The starting design is a nanobody modelled against a DUF1993 domain-containing protein from Gammaproteobacteria. Its CDR3 loop lies across target helices and loops, with CDR2 and part of the framework gripping alongside.

Target sequence: MSSYDQVVTGFSRSLQNLAVVLNKADQHARANKYEMAALLDARLYPDMFPCKRQIQLATDFAKGSAGRLAGVEIPTWEDTENTCEELHARLKKAMAFLATLQPEQFADAATRAFEIKTPVGVFNFTGSTFVLQWAVPNFYFHVTTAYNVLRHNGVPIGKLDFLGNL

Starting nanobody: EVQLVESGGGLVQAGGSLRLSCAASGFTFGIDPMYWYRQAPGKEREWVAAISSSGSTKYADSVKGRFTISRDNSKNTVYLQMNSLKPEDTAVYYCNVEIDYYGLSERAYWGQGTQVTVSS

Computed backbone of the complex, before any changes:
Amino acid sequence: MSSYDQVVTGFSRSLQNLAVVLNKADQHARANKYEMAALLDARLYPDMFPCKRQIQLATDFAKGSAGRLAGVEIPTWEDTENTCEELHARLKKAMAFLATLQPEQFADAATRAFEIKTPVGVFNFTGSTFVLQWAVPNFYFHVTTAYNVLRHNGVPIGKLDFLGNL
Amino acid sequence: EVQLVESGGGLVQAGGSLRLSCAASGFTFGIDPMYWYRQAPGKEREWVAAISSSGSTKYADSVKGRFTISRDNSKNTVYLQMNSLKPEDTAVYYCNVEIDYYGLSERAYWGQGTQVTVSS
């Protein structure tokens, strides 16, 4: 399985599924006569991130991972979304960016070396170790956490919504 | 160790102004979004304002046009300028940062809060 299949095809599919989950959350809030902001600002615990931030980070890991492996310039997006409509726009923008990438841009990605600089250290990867240890785990961490914040708060979603159409 | 220390709260008459400050330390300032929240007695904590790493701002509808969030990266400080204050703005105001360390963390930090009381 190529890195393109994982970080472009796989992530795009998961972001589309997350958009459906987000729409179900909005429908749930409307049906129960409370503000969607209550779901978007909800956290599993006070020192964890709210649902809206989990969605932002999911898009950041999709965009950033695919862009690094493809060797293209990675756009910078502001973390300012506060509404369901704004988060849908961000999901759409992330999928549109992934759609600009071509499989041949990933042909030598597995052996390409690069580093991730963080405030707590510098981490060195090949494309293969980056996908396995960093990109895929981080992306699904945030997608799953966004799902779980919504599910925990009573949104009527299940595993098939997360998996999408099989 | 991440620390956020709010200051500038106090008692003010309706229509007045206050400027809150949040002094930050223990992390790389300016790369993570920062927020102001507030909690009135007997109510849930609610989001008030956000500022992104590039300085883009957003506000809750209840404060839009009256409150301004800003940042001074040279002082590691976030501000909330509160104008045209109303009694319903009475709350404890909290500074918040959400640090992801570029994929190594998922941790939010809160200050101790500063009390704002708006008398009618």

Numbering runs sequentially along each chain rather than by an antibody scheme. Every structure and outcome here is computed, and none is confirmed by experiment.

In CDR3, binder Glu98 forms salt bridges with target Arg43 and Arg53, while binder Leu104 rests against target Thr118, Phe123 and Trp134. In CDR2, binder Ser52 and Ser54 hydrogen-bond to target Glu78. Each step changes the binder and is compared with the baseline, the best design up to that point.

Binder Ile99, in CDR3, only grazes target Phe49. Does p.Ile99Tyr favour binding or disfavour it?

Prediction: It strongly disfavours it, and the baseline stays. The variant has no reliable placement on the target. So slight a contact explains little, though the larger ring may disturb the loop's shape.

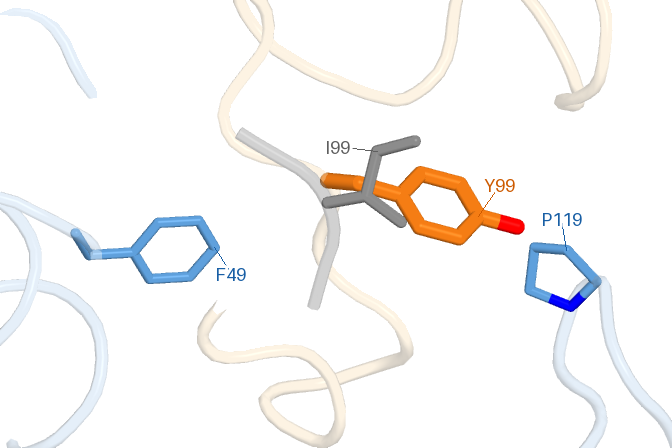
The p.Ile99Tyr change near target Phe49 and Pro119, with the old side chain gray, the new one orange and target residues blue. Throughout, dashed lines are the polar contacts of just the one model drawn; the description keeps to bonds found in a majority of the models.

Binder Ser52 hydrogen-bonds to target Glu78, and binder Tyr102 lies against target Thr118 and Pro119. Is the variant with p.Ser52Glu and p.Tyr102Asp worth synthesizing for tighter binding?

Prediction: No, it probably binds far worse, and both changes are dropped. No dependable complex emerges. Glu52 could repel target Glu78, and Asp102 gives up an aromatic surface, but their effects cannot be separated.

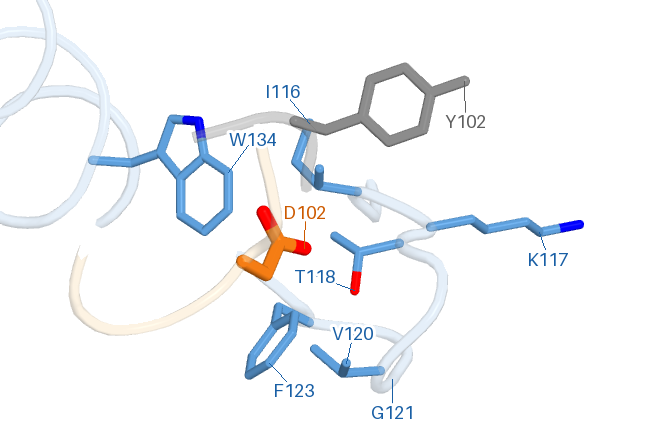
The p.Tyr102Asp change, laid onto the earlier pose, near target Thr118, Val120, Phe123 and Trp134.

Binder Asp32, in CDR1, has no steady target contact, while the backbone of binder Gly103 hydrogen-bonds to target Asn138. How does p.Asp32Glu with p.Gly103Ser affect affinity?

Prediction: Affinity decreases sharply, so neither is kept. The binding mode becomes uncertain. A side chain at 103 might hinder the backbone's approach, although Glu32 could also be responsible.

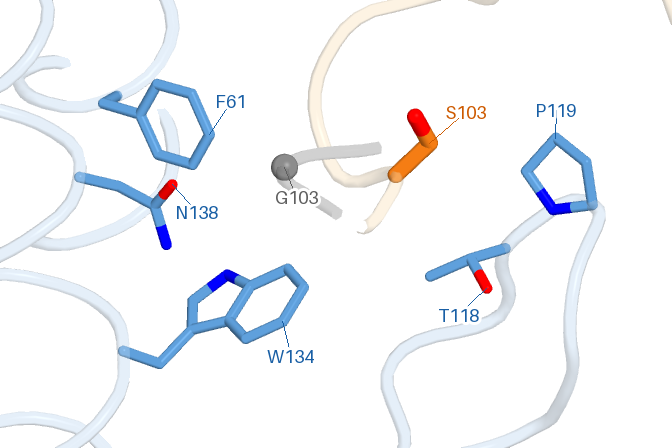
The p.Gly103Ser change near target Phe61, Trp134 and Asn138.

Binder Ala108, in CDR3, touches target Asp47, and their backbones share a hydrogen bond. Does p.Ala108Ser reduce affinity?

Prediction: Yes, affinity seems to fall steeply, and alanine stays. The variant finds no convincing position. Serine can make the same backbone bond, so perhaps its hydroxyl is poorly accommodated where a methyl group fits.

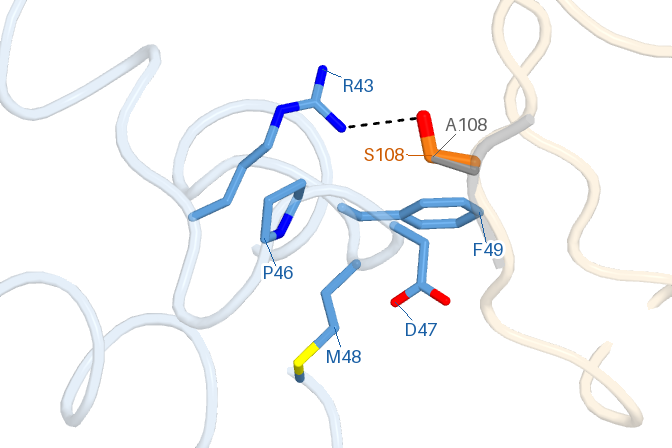
The p.Ala108Ser change near target Pro46, Asp47 and Met48.

Binder Ser52 offers its hydroxyl to target Glu78. Does the p.Ser52Leu variant bind more tightly than the baseline?

Prediction: Yes, it binds more tightly and becomes the baseline. Leu52 loses the hydrogen bond and settles against target Asp79. Even an acidic loop offers carbon atoms to lean on, and covering them may be worth more than a hydrogen bond that water can replace.

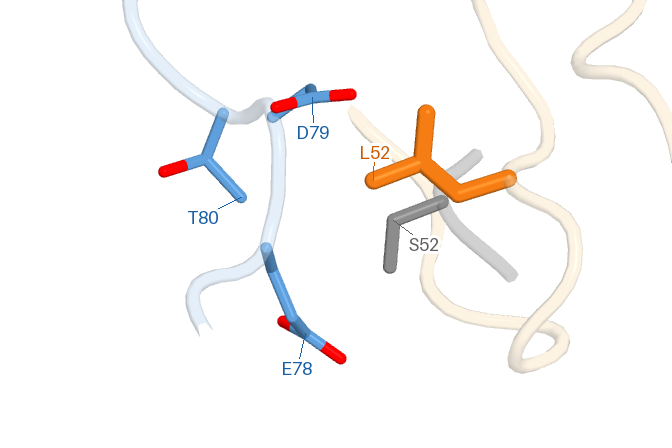
The p.Ser52Leu change beside target Glu78, Asp79 and Thr80.

Binder Pro33, in CDR1, rests against target Arg53. Is p.Pro33Leu a gain or a loss for binding?

Prediction: Seemingly a large loss, so proline remains. No trustworthy arrangement is found. Proline is compact and restrains the backbone, whereas leucine may loosen CDR1 or crowd the arginine.

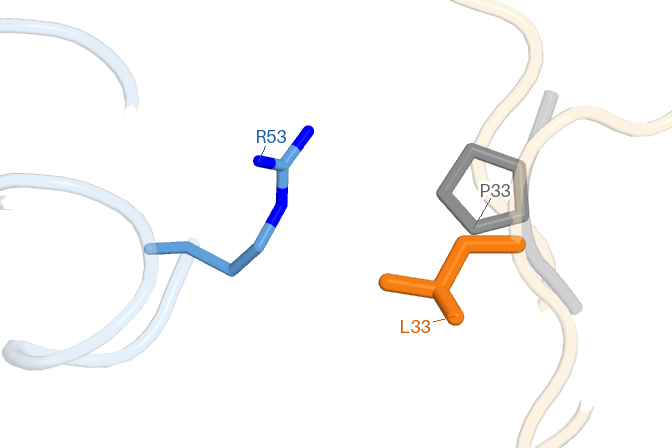
The p.Pro33Leu change beside target Arg53.

Binder Arg107, in CDR3, lies against target Asp47 and forms a salt bridge with it. Does p.Arg107Tyr favour binding or disfavour it?

Prediction: It favours it, and Tyr107 joins Leu52 in the baseline. The salt bridge goes, and tyrosine only brushes target Asp47 and Phe49. Elsewhere, binder Leu52, Glu98 and Glu106 gain packing against target Thr80, Arg53 and His142, respectively. Binder Asp100 loses its packing with target Phe49 and a salt bridge to target Arg53, and binder Tyr101 leaves target Pro119. The benefit may come from this resettling, since the ring itself touches so little.

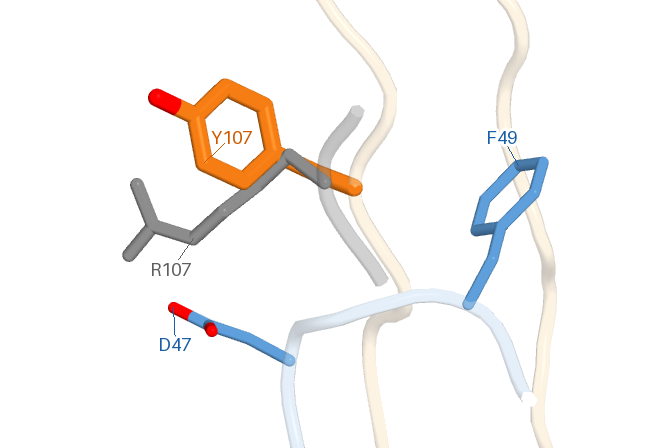
The p.Arg107Tyr change near target Asp47 and Phe49.

Binder Tyr107 now skims target Asp47 and Phe49. Is the p.Tyr107His variant worth synthesizing for tighter binding?

Prediction: No, it probably binds much more weakly, and tyrosine stays. The complex is no longer well defined. The faint contacts do not explain this, but histidine, shorter than both arginine and tyrosine, may support the loop less well.

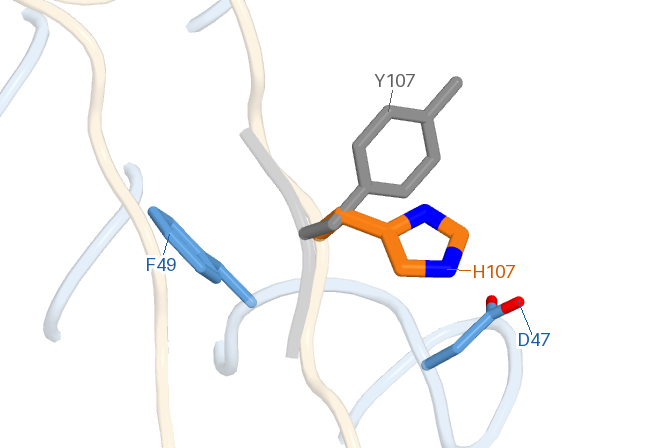
The p.Tyr107His change near target Asp47 and Phe49.

In this baseline, binder Lys58 of CDR2 lightly touches target Thr80 and Asn82. What does p.Lys58Glu do to affinity?

Prediction: Affinity decreases greatly, and the change is discarded. Glu58 keeps the same light contacts, while binder Glu98 loses its packing against target Pro50. Charge is a plausible cause: the lysine pairs with target Glu86 in the starting design, and glutamate would be unwelcome in that acidic neighbourhood.

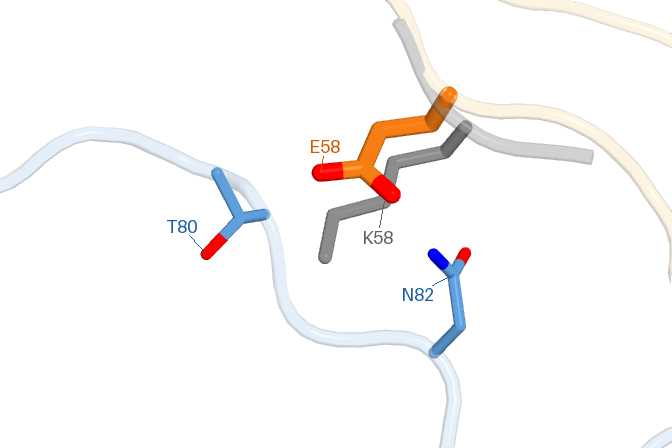
The p.Lys58Glu change near target Thr80 and Asn82.

Binder Gly103 holds target Asn138 through a backbone hydrogen bond. Does p.Gly103Ala reduce affinity?

Prediction: Yes, affinity seems to drop heavily, so glycine is retained. The variant cannot be placed with confidence. Since one methyl group is enough to do this, the site probably needs glycine's small size or backbone freedom, which would also fit the earlier Ser103 variant.

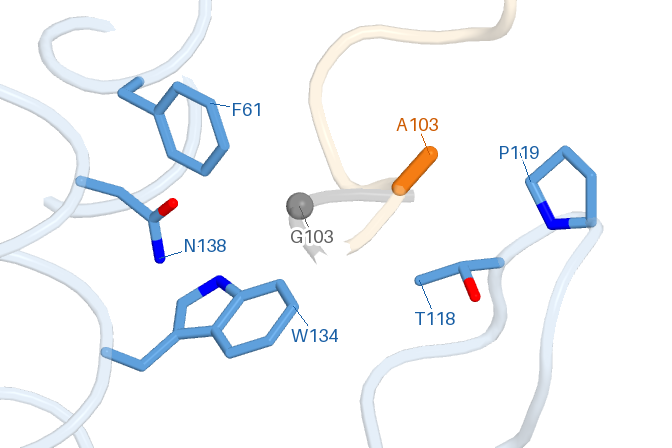
The p.Gly103Ala change near target Phe61, Trp134 and Asn138.

Binder Asp100, in CDR3, has only glancing contact with target Phe49 and Leu57. Does the p.Asp100Thr variant bind more tightly than the baseline?

Prediction: No, binding is far weaker, and the baseline stands. No reliable fit to the target appears. Aspartate may matter for its charge near target Arg53 or for shaping CDR3, as its direct contacts hardly account for the loss.

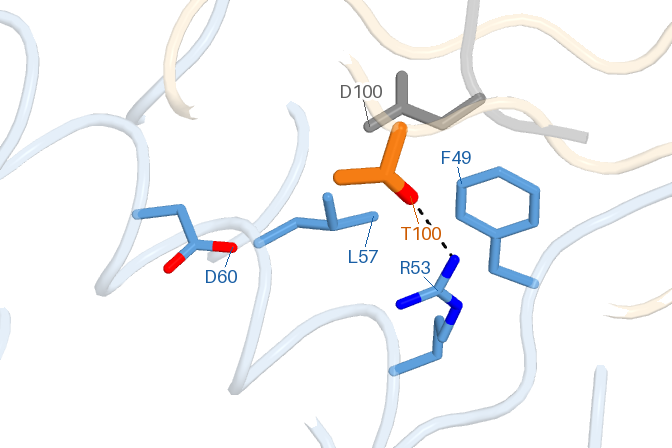
The p.Asp100Thr change near target Phe49, Arg53 and Leu57.

Binder Ser56, in CDR2, just reaches target Glu78. Is p.Ser56Ala a gain or a loss for binding?

Prediction: Seemingly neither, and the baseline keeps serine. Ala56 makes the same marginal contact, suggesting that the hydroxyl contributes little.

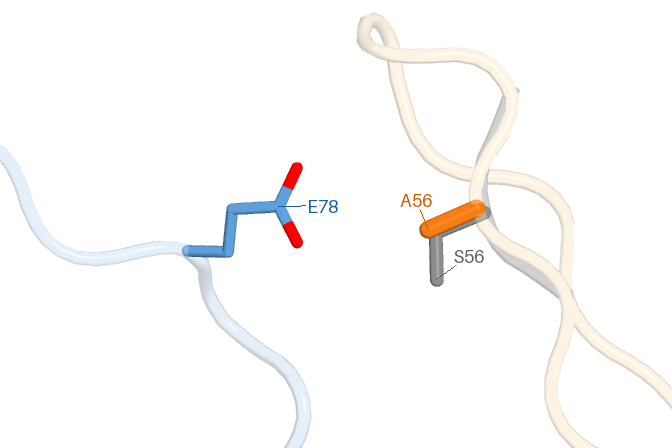
The p.Ser56Ala change beside target Glu78.

Binder Leu52 now sits against target Glu78 and Thr80, while binder Ser56 grazes target Glu78. Does p.Leu52Val with p.Ser56Ile favour binding or disfavour it?

Prediction: The pair favours it, and both enter the baseline alongside Tyr107. Val52 keeps the contact with target Thr80, and Ile56 covers both Glu78 and Thr80, although binder Tyr35 loses a hydrogen bond to target Arg53. The two branched side chains may fit this loop better together, but neither can be credited alone.

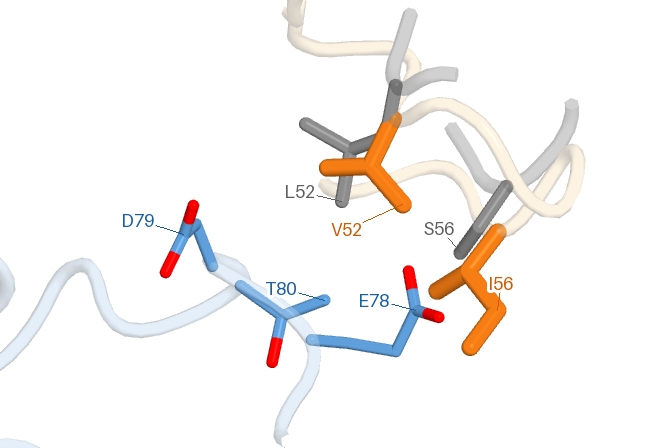
The p.Leu52Val and p.Ser56Ile changes beside target Glu78, Asp79 and Thr80.

Binder Glu98 bridges to target Arg43 and Arg53 and lies against target Phe49, Pro50 and Arg53. Binder Gly103 bonds to target Asn138. Is the variant with p.Glu98Asp and p.Gly103Ser worth synthesizing for tighter binding?

Prediction: No, it probably binds far worse, and neither change is adopted. Its position on the target is unresolved. Ser103 fits the pattern of losses on replacing glycine, but the shorter acid at 98 could also contribute.

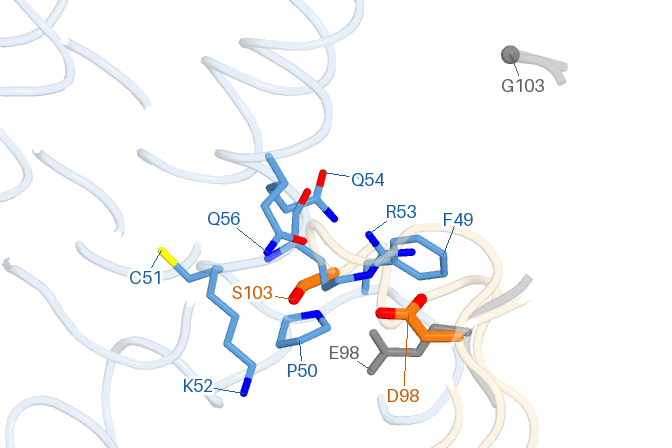
The p.Glu98Asp and p.Gly103Ser variant, laid onto the earlier pose, with target Phe49, Pro50 and Arg53.

Binder Asp100 still only brushes target Phe49 and Leu57. How does p.Asp100Trp affect affinity?

Prediction: Affinity decreases sharply, and aspartate stays. No credible complex forms, despite the hydrophobic neighbours. With both a small and a large neutral replacement losing, the position seems to depend on aspartate's charge or its influence on the loop.

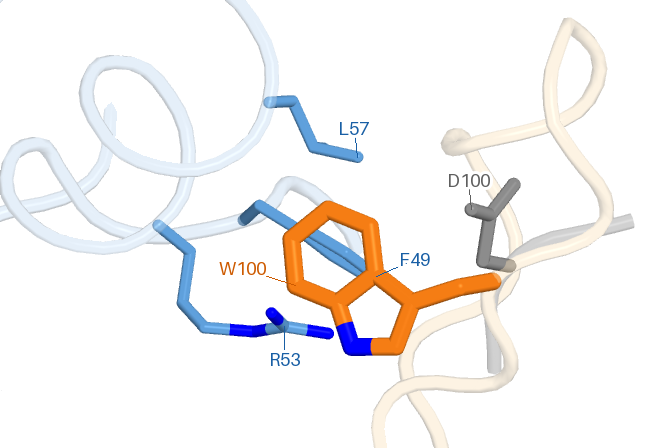
The p.Asp100Trp change, laid onto the earlier pose, near target Phe49, Arg53 and Leu57.

Binder Glu98 spans target Arg43 and Arg53, close against target Phe49 and Pro50. Does p.Glu98Asp alone reduce affinity?

Prediction: Yes, affinity seems to decrease greatly, so glutamate remains. Asp98 keeps the Arg43 salt bridge and the Phe49 contact but loses Arg53 and Pro50, while binder Pro33 gains contact with target Arg53. With charge unchanged, reach is the likely explanation: aspartate is one carbon shorter and apparently cannot serve both arginines.

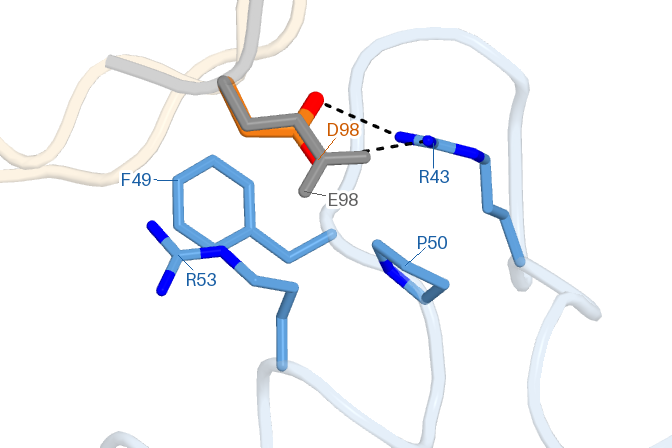
The p.Glu98Asp change among target Arg43, Phe49, Pro50 and Arg53.

Binder Tyr102, in CDR3, covers target Thr118 and Pro119. Does the p.Tyr102Leu variant bind more tightly than the baseline?

Prediction: No, binding is much weaker, and tyrosine is kept. Leu102 holds only Thr118. Binder Asp100 and Tyr101 gain packing against target Phe49 and Pro119, respectively, while binder Glu106 loses target His142. Aromatic rings stack well on proline, which may explain why neither leucine nor the earlier aspartate variant matches tyrosine.

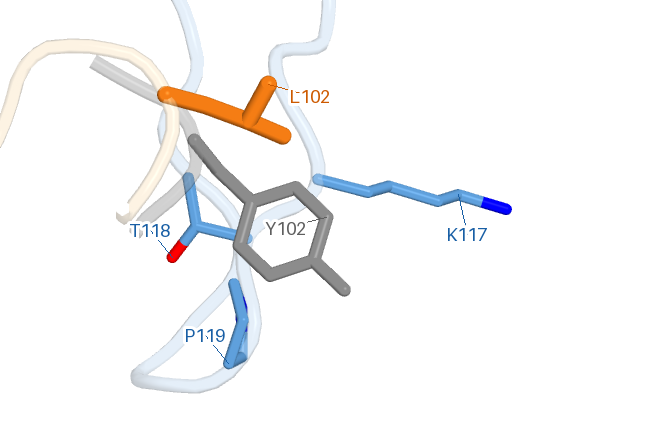
The p.Tyr102Leu change beside target Lys117, Thr118 and Pro119.

Binder Glu106 nestles against target Phe49, Leu57 and His142, and binder Tyr107 skims target Asp47 and Phe49. Is p.Glu106Lys with p.Tyr107Ile a gain or a loss for binding?

Prediction: Seemingly a large loss, and both are dropped. The binder has no settled placement. Lysine reverses a charge within the interface and isoleucine removes the ring at 107, so either or both may be responsible.

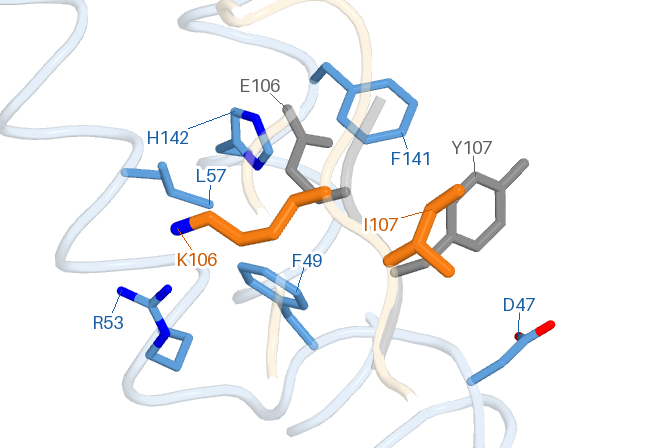
The p.Glu106Lys and p.Tyr107Ile changes, laid onto the earlier pose, near target Asp47, Phe49, Leu57 and His142.

The best design overall carries p.Ser52Val, p.Ser56Ile and p.Arg107Tyr. It is predicted to bind far better than the start, with a confidently modelled interface.

Final nanobody: EVQLVESGGGLVQAGGSLRLSCAASGFTFGIDPMYWYRQAPGKEREWVAAIVSSGITKYADSVKGRFTISRDNSKNTVYLQMNSLKPEDTAVYYCNVEIDYYGLSEYAYWGQGTQVTVSS

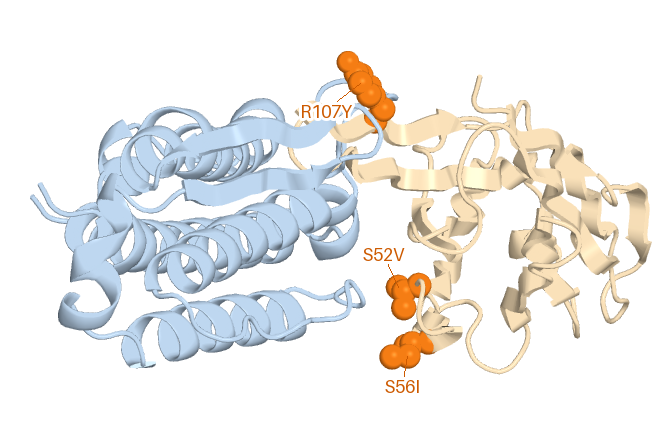
The final complex, with the target pale blue, the binder pale orange and the side chains that differ from the start as orange spheres.

Against this target, the predictions favour a largely preserved CDR3. Binder position 98 needs an acid with glutamate's reach for target Arg43 and Arg53, and 102 prefers tyrosine's ring against target Thr118 and Pro119. Glycine suits 103, beside target Asn138, and alanine suits 108, against target Asp47. Binder Pro33, Ile99, Asp100 and Tyr107 are best kept despite their limited contacts. Binder Leu104 and Glu106, along with framework Tyr37, Trp47 and Trp110, also carry the modelled interface, though none is tested individually.

In CDR2, the predictions favour branched hydrophobic side chains at 52 and 56 over target Glu78 and Thr80. Binder Ser54 keeps its hydrogen bond to target Glu78, and a positive charge at 58 pairs with target Glu86. They disfavour adding negative charge near that acidic patch, removing it at 100, shortening the acid at 98, or adding even a little bulk at 103 or 108.